How does a protein grip a surface where greasy side chains lie among charged ones? It has to cover the nonpolar patches without stranding a charge or a backbone group away from water. Here that problem is posed by a DEAD/DEAH box helicase family protein from Roseburia, possibly just one domain of it, and the binder is a nanobody.

Target sequence: MTRAGTGKTYASAFAMRELGFRRVLFLVHRGQLARQTRKSYEKVFANTVSMGLVGAGYHEYEADYVFATVQTLNRDEHLLQYAKDAFDCIVLDDERVIIRTKLEKPSKIKGLALI

Starting nanobody: EVQLVESGGGLVQAGGSLRLSCAASGFSVSTAGMYWYRQAPGKEREWVAAIGSGGLLLYADSVKGRFTISRDNSKNTVYLQMNSLKPEDTAVYYCNVMRYDSDGRHHDYWGQGTQVTVSS

Predicted starting complex, target first:
């Protein structure tokens, strides 16, 4: 059994680096995965963009790459911190990307498979 | 100065093919993620395909298997090969790149677009 997020997270980080988006929102279903994903991305990007967490006591809204749970961003107190066009790309569970869409509650979002 | 110029659009019958070109200047296409978008009359602009700086390829579900994005670094040009065209593919097609200025603010650069019309 592969560990959650290990291979997929690095593959998604390399893909995001190739795509060159500046402001990216990462939505995962669990806070531990959000923290793990942030750590993996930090290794790949080597401080070329800022990384931040939102939710569970973190309020790093202005980071270039923001990691949060779906549950966190479904709450208005966090969602309304952002303009609807704040992000160039939204990544769902390291599997799907949504390019150039308006930010809305995560339960309404459809995405494309990240290859 | 960054500039993108699309070409290759035209009128084609359903089932036909076209190849669009996006000639870039002011940067190297090998160093940037490059994108194709399209906009049909009365609709919002939608993403079609992307090629990453390292060769990553992504496609919208509506074009997957029919369209191929590629680039030729020696000509600093990105292509969109469109096969099995459908009337639903009728739109103005735009090439796009995001670049960052010295202040860290990103800028989108767009070409003027090239019209693709697919008749039934």
């Amino acid at each position: 059994m592969t560990r959650a997020g290990t291979g997929k997270t690095y593959a998604s980080a390399f893909a995001m680096r190739e795509l060159g988006f500046r402001r990216v929102l990462f939505l995962v279903h669990r806070g531990q995965l959000a923290r793990q994903t942030r750590k993996s991305y930090e290794k790949v990007f080597a401080n070329t963009v800022s990384m931040g967490l939102v939710g569970a006591g973190y309020h790093e809204y202005e980071a270039d790459y923001v990691f949060a749970t779906v549950q966190t961003l479904n709450r208005d107190e966090h969602l309304l911190q952002y303009a609807k066009d704040a992000f160039d790309c939204i990544v769902l569970d390291d599997e799907r990307v949504i390019i150039r869409t308006k930010l809305e509650k995560p339960s309404k979002i459809k995405g494309l498979a990240l290859i | 100065e960054v500039q993108l110029v699309e070409s290759g659009g035209g009128l084609v019958q359903a089932g036909g093919s076209l190849r669009l070109s996006c000639a870039a200047s002011g940067f190297s296409v090998s160093t940037a993620g490059m994108y194709w978008y399209r906009q049909a009359p009365g609709k919002e602009r939608e993403w079609v395909a992307a090629i990453g700086s390292g060769g990553l390829l992504l496609y919208a579900d509506s074009v997957k298997g029919r369209f191929t994005i590629s680039r030729d670094n020696s000509k600093n040009t990105v292509y969109l090969q469109m096969n099995s065209l459908k009337p639903e593919d009728t739109a103005v097609y735009y090439c796009n790149v995001m670049r960052y200025d010295s202040d860290g603010r990103h800028h989108d650069y767009w070409g003027q677009g090239t019209q693709v019309t697919v008749s039934s």

Every structure and binding effect described here is a computational prediction, not a measurement. Numbering runs sequentially along each chain, without an antibody scheme.

The nanobody's CDR2 loop meets a target helix bearing Ala15, Glu18 and Leu19, while CDR3 reaches the following loop, Gly20 to Arg22. Framework residues cover the target's Ile99, Arg100 and Leu112. Each mutant is made from, and compared with, the best design so far, called the template.

## Mutant 1: Gly52Tyr

Problem: Is the Gly52Tyr mutant expected to bind more tightly than the template?

Solution: No, predicted binding is far weaker. The binder's Gly52, in CDR2, only grazes the target's Glu18, and with tyrosine no reliable pose emerges. A ring may crowd a loop whose next residues hydrogen-bond to Glu18 through their backbone.

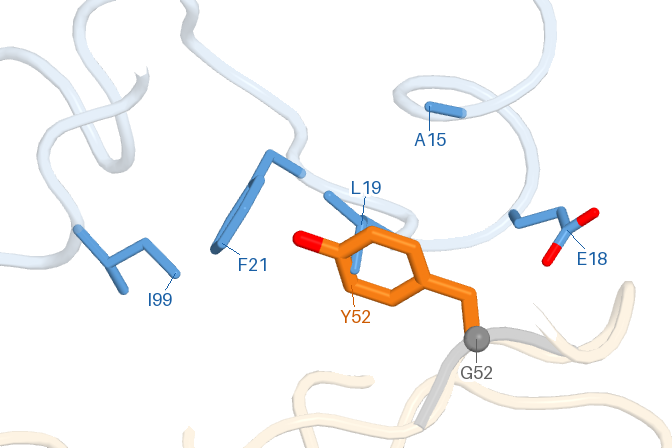
Gly52Tyr overlaid on the template's pose near target Ala15, Glu18, Leu19, Phe21 and Ile99, with the old residue gray, the new orange and the target blue. These views use one predicted model apiece and draw its polar contacts as dashes; the text counts only contacts that most of the models share.

## Mutant 2: Gly52Ser

Problem: Briefly, what does Gly52Ser do to predicted binding?

Solution: It impairs it severely. Serine is far smaller than tyrosine, yet it too leaves the placement uncertain. Perhaps there is no room for a side chain here, or the loop needs backbone angles that glycine adopts most easily.

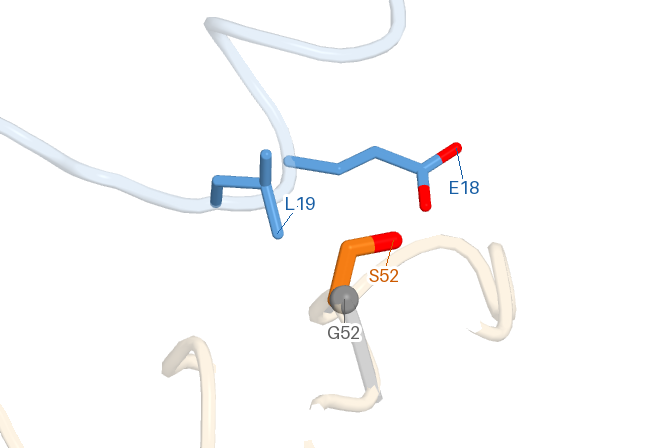
Gly52Ser overlaid on the template's pose beside target Glu18 and Leu19.

## Mutant 3: Gly55Gln

Problem: Is Gly55Gln predicted to be beneficial, detrimental or neutral?

Solution: Neutral, so the template stays. Both glycine and glutamine at this CDR2 position hydrogen-bond to the target's Glu18 through their backbone. That bond needs no particular side chain, and glutamine adds no new contact.

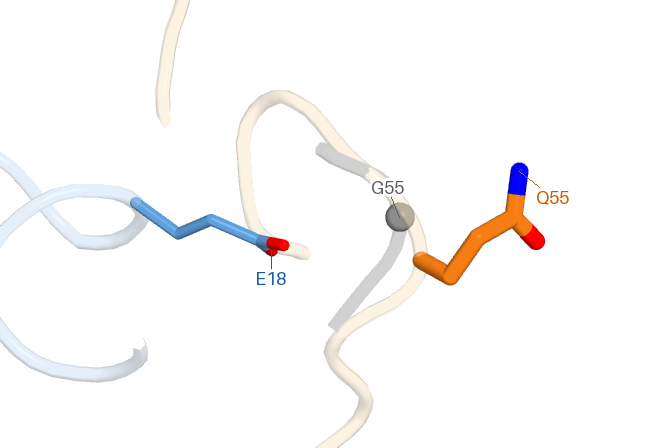
Gly55Gln with target Glu18.

## Mutant 4: Leu56Val and Leu58Ile

Problem: Where does the mutant with Leu56Val and Leu58Ile land in predicted binding, relative to the template?

Solution: Far below it, with no dependable pose. In the template's CDR2, Leu56 rests against the target's Ala15 and Leu19, and Leu58 against Leu19 and Ile115. Both replacements are nonpolar but branch closer to the backbone, so shape may matter, though neither can be blamed individually.

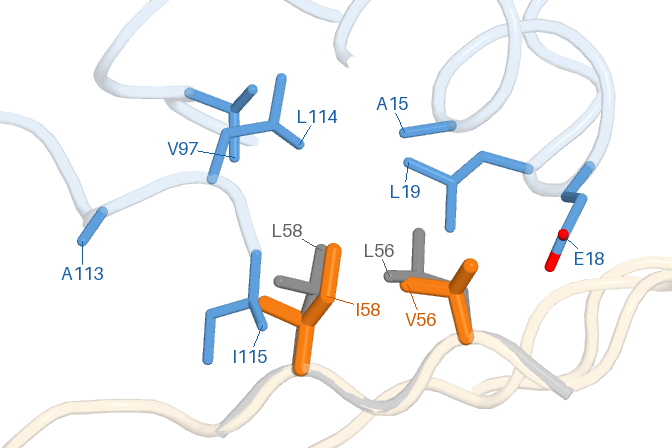
Leu56Val and Leu58Ile overlaid on the template's pose near target Ala15, Glu18, Leu19, Val97 and Ile115.

## Mutant 5: Leu56Glu

Problem: Is any binding benefit expected from Leu56Glu?

Solution: None; it is a large predicted liability, and the model settles on no pose. Glutamate would bring a charge to the nonpolar patch of target Ala15 and Leu19, right beside the like-charged Glu18. Both effects are plausible costs.

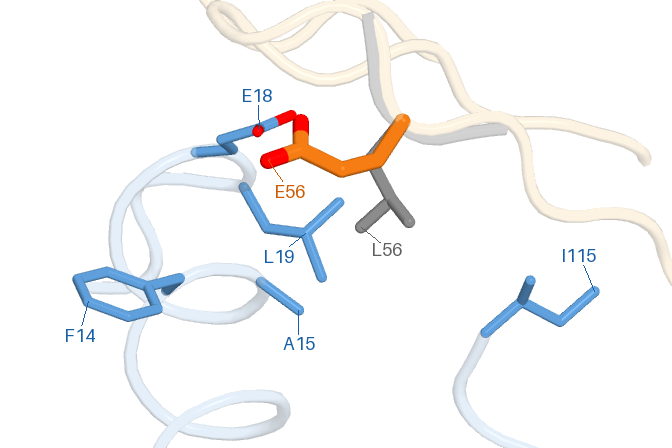
Leu56Glu overlaid on the template's pose near target Phe14, Ala15, Glu18, Leu19 and Ile115.

## Mutant 6: Leu56Asn

Problem: Does the model have the Leu56Asn mutant binding more tightly than the template?

Solution: No, predicted binding is much weaker and the pose unreliable. Asparagine is uncharged and roughly leucine-shaped, so charge cannot be the whole story. The target's Ala15 and Leu19 seem to need a hydrocarbon partner.

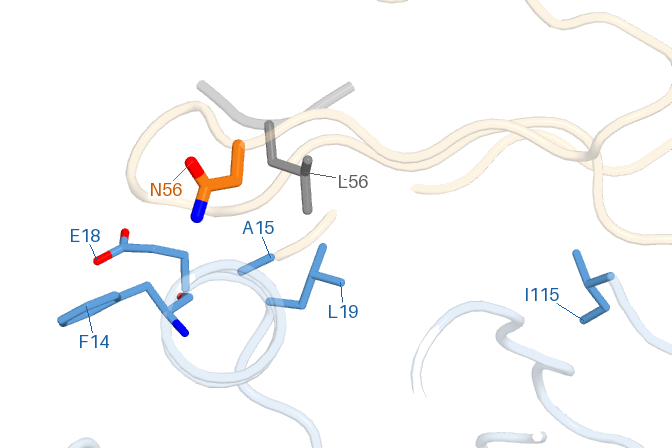
Leu56Asn near target Phe14, Ala15, Glu18, Leu19 and Ile115.

## Mutant 7: Ser53Arg and Tyr100Phe

Problem: In short, how do Ser53Arg and Tyr100Phe together affect predicted binding?

Solution: They impair it greatly, leaving no trustworthy pose. The binder's Ser53 hydrogen-bonds to the backbone of target Glu18, while Tyr100, in CDR3, bonds to the backbone of target Gly20 and Arg22 and leans on Arg22. Arginine adds bulk and phenylalanine removes a hydroxyl; either or both could be responsible.

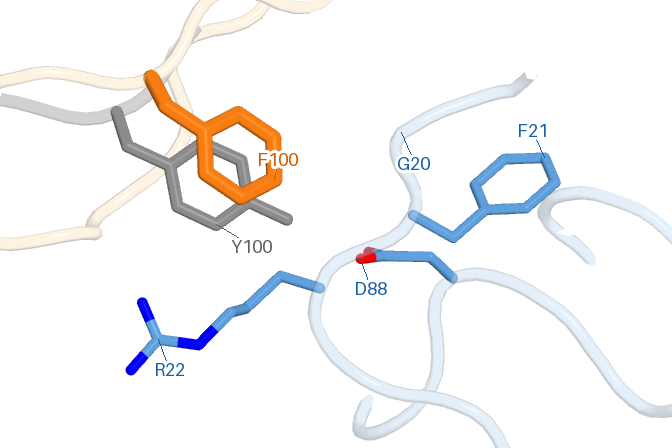
Tyr100Phe near target Gly20, Phe21, Arg22 and Asp88.

## Mutant 8: Tyr59Leu

Problem: Which label fits the predicted effect of Tyr59Leu: beneficial, detrimental or neutral?

Solution: Neutral, and the template is unchanged. Tyr59, at the end of CDR2, just brushes the target's Leu112, and leucine just brushes Ala113. So peripheral a position probably has little to gain or lose.

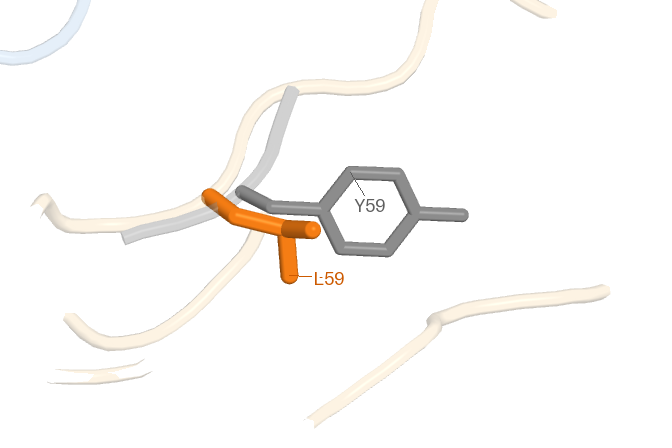
Tyr59Leu, with no target residue close enough to draw.

## Mutant 9: Arg99Trp

Problem: Where does the prediction place the Arg99Trp mutant relative to the template?

Solution: Above it, so this becomes the template. Neither side chain at this CDR3 position keeps a steady hold on the target. Elsewhere, the binder's Asn96 gains a hydrogen bond to target Arg100, and binder Tyr100 packs against target Asp88 but gives up its bonds to Gly20 and Arg22. Binder Leu58 also loosens from target Leu19. Tryptophan may reshape the loop, but the contacts do not clearly explain the gain.

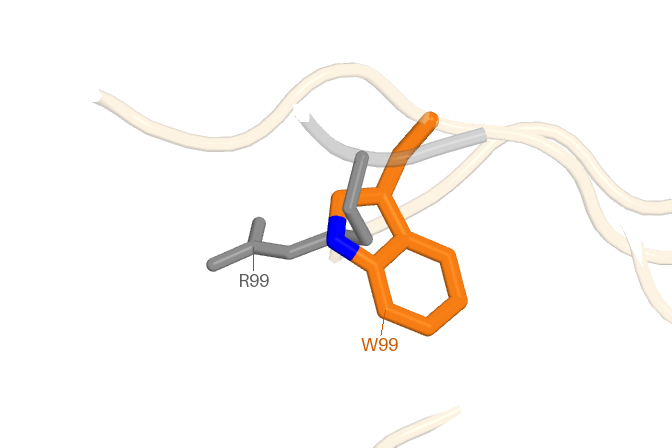
Arg99Trp, with no target residue close enough to draw.

## Mutant 10: Gly52Ala and Gly55Trp

Problem: Is there any predicted benefit from Gly52Ala with Gly55Trp?

Solution: None; predicted binding falls sharply and no pose is convincing. The binder's Gly52 skims target Glu18 and Leu19, and Gly55 bonds to Glu18 through its backbone. Earlier mutants make alanine at 52 the natural suspect, but tryptophan at 55 is not tested alone.

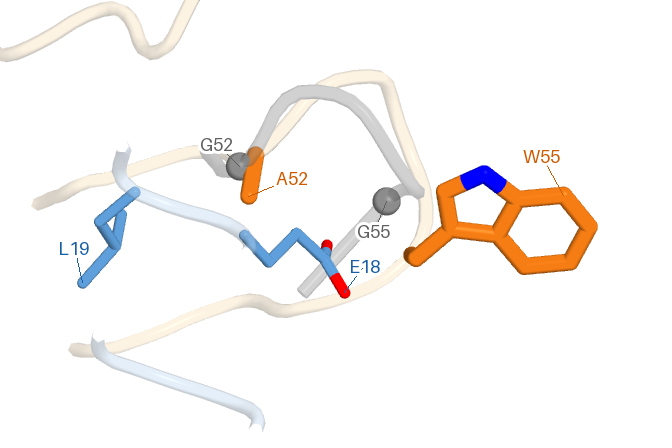
Gly52Ala and Gly55Trp overlaid on the template's pose beside target Glu18 and Leu19.

## Mutant 11: Gly54Arg

Problem: Should we expect the Gly54Arg mutant to bind more tightly than the template?

Solution: No, predicted binding is essentially unchanged, and the substitution is not kept. Arginine preserves this CDR2 position's backbone hydrogen bond to target Glu18 and also lies against that residue. Despite their opposite charges, no salt bridge appears.

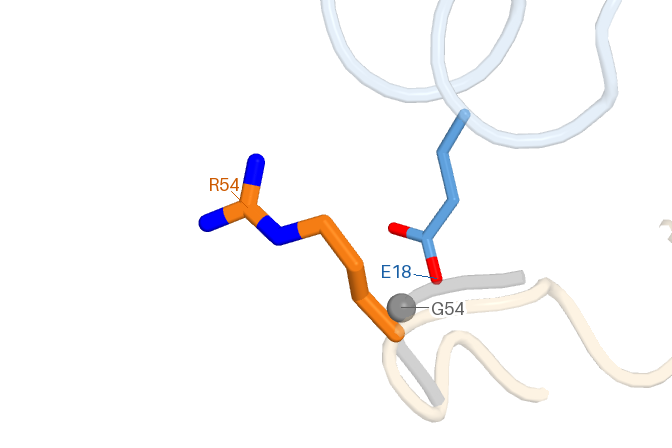
Gly54Arg with target Glu18.

## Mutant 12: Leu56His

Problem: Briefly, what is the predicted effect of Leu56His?

Solution: It badly impairs predicted binding, and the pose becomes uncertain. The template's Leu56 nestles against target Ala15, Glu18 and Leu19. A flat, polar ring probably covers that patch poorly, consistent with the results for glutamate and asparagine.

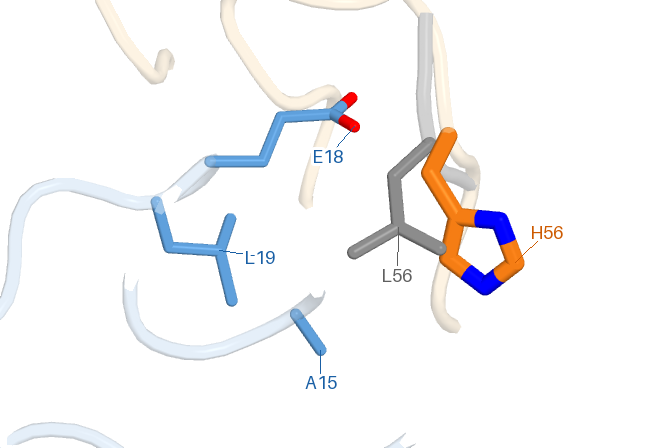
Leu56His overlaid on the template's pose near target Ala15, Glu18 and Leu19.

## Mutant 13: Leu58Tyr

Problem: Would the model label Leu58Tyr beneficial, detrimental or neutral?

Solution: Strongly detrimental, with no credible pose. The binder's Leu58 now only lightly touches the target's Leu19, Val97, Ile99, Leu114 and Ile115. Light contact need not mean spare room: this nonpolar enclosure may fit neither a rigid ring nor its hydroxyl.

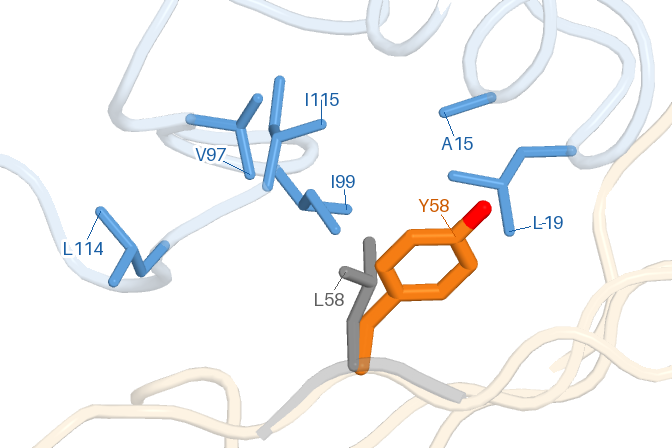
Leu58Tyr overlaid on the template's pose among target Ala15, Leu19, Val97, Ile99, Leu114 and Ile115.

## Mutant 14: Tyr100Glu

Problem: Where is the Tyr100Glu mutant predicted to land against the template?

Solution: Far below it, without a reliable placement. The binder's Tyr100 lies against target Arg22 and Asp88 and hydrogen-bonds to Asp88. Glutamate could in principle pair with Arg22, but losing the ring and approaching a like charge probably cost more.

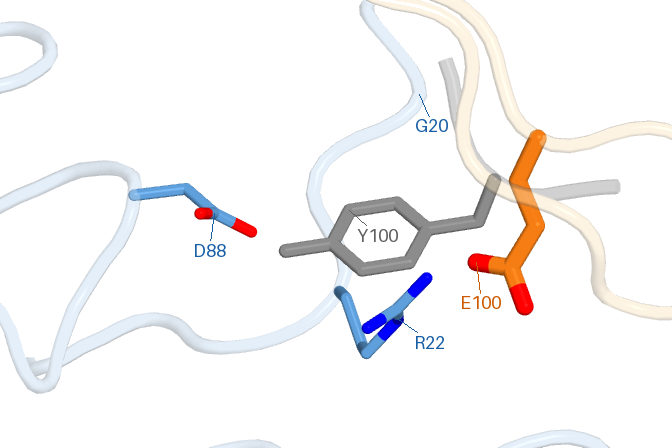
Tyr100Glu near target Gly20, Arg22 and Asp88.

## Mutant 15: Met98Leu and Asp108Glu

Problem: Do Met98Leu and Asp108Glu together bring any binding benefit in the model?

Solution: Yes, a predicted benefit, and both CDR3 substitutions join the template. Met98 packs against target Phe21 and Arg100, whereas leucine covers Gly20 and Phe21. Glu108 keeps the salt bridge that aspartate makes to target Arg100, with a longer reach.

Elsewhere, binder Leu58 regains target Leu19, binder Tyr100 moves from target Arg22 to Val49, and binder His106 bonds to the backbone of target Gly20. The binder's Asn96 loses its hydrogen bond, and Ser53 loses one of its two. CDR3 may sit better overall, but the credit cannot be divided.

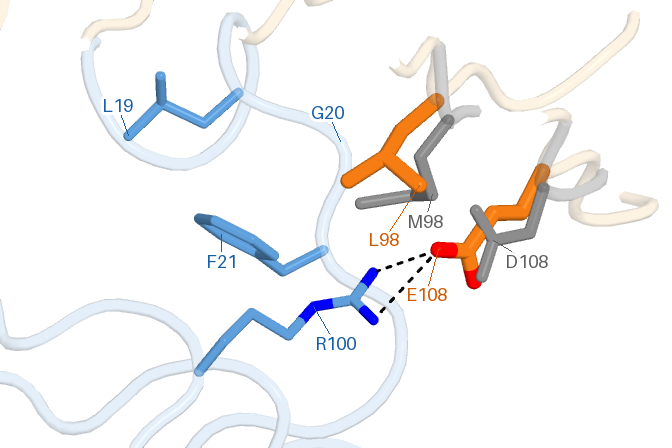
Met98Leu and Asp108Glu, with the old binder overlaid on the new pose, near target Leu19, Gly20, Phe21 and Arg100.

## Mutant 16: Tyr100Trp

Problem: Is the Tyr100Trp mutant expected to bind more tightly than the template?

Solution: Yes, predicted binding is tighter, and the substitution is kept. Tyrosine packs only against target Val49, while tryptophan spans Gly20, Arg22, Val49 and Asp64 and hydrogen-bonds to the backbone of Phe21. Binder His106 adds a bond to the backbone of target Arg22, and binder Trp47 gains packing against target Leu112. A broad ring with a hydrogen-bond donor seems to suit these loops.

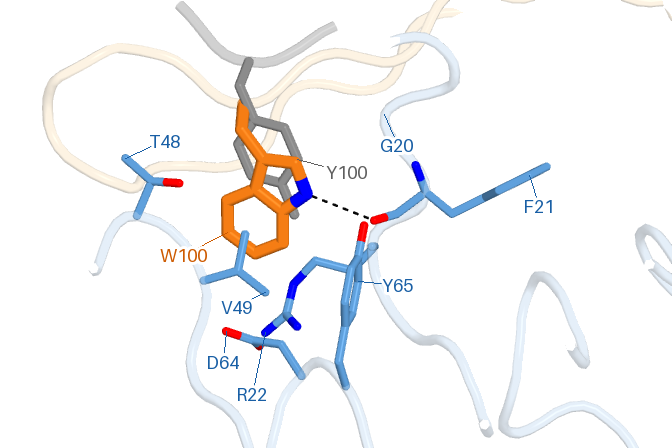
Tyr100Trp near target Gly20, Phe21, Arg22, Thr48, Val49, Asp64 and Tyr65.

## What the target wants

The best design carries Met98Leu, Arg99Trp, Tyr100Trp and Asp108Glu. Its modelled interface is confident, and its predicted binding is far better than the starting nanobody's.

Final nanobody: EVQLVESGGGLVQAGGSLRLSCAASGFSVSTAGMYWYRQAPGKEREWVAAIGSGGLLLYADSVKGRFTISRDNSKNTVYLQMNSLKPEDTAVYYCNVLWWDSDGRHHEYWGQGTQVTVSS

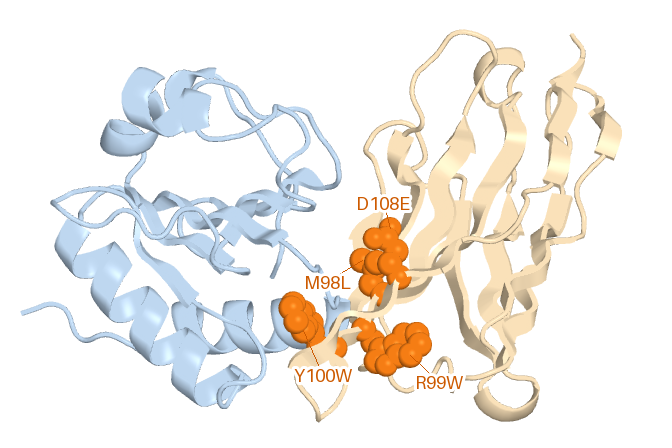
The final complex, with the target pale blue, the binder pale orange and the substituted side chains as orange spheres.

At the target's helix, the predictions favor keeping the binder's Gly52, Leu56 and Leu58, with the backbone of residues 53 to 56 hydrogen-bonded to target Glu18. The binder's Tyr35, Tyr37, Glu44 and Trp47, never varied here, add contacts to target Leu19, Phe21, Ile99, Arg100, Lys102 and Leu112.

In CDR3, they favor tryptophan at 100, with His106 bonding to the target loop's backbone, and tryptophan at 99, apparently acting indirectly. They also favor, as a pair, nonpolar leucine at 98 over target Phe21 and acidic glutamate at 108 facing target Arg100.

Binder positions 54, 55 and 59 each tolerate the single substitution tried, without gain. The predictions argue against adding a side chain at 52, polarity at 56, a bulky ring at 58 or an acid at 100.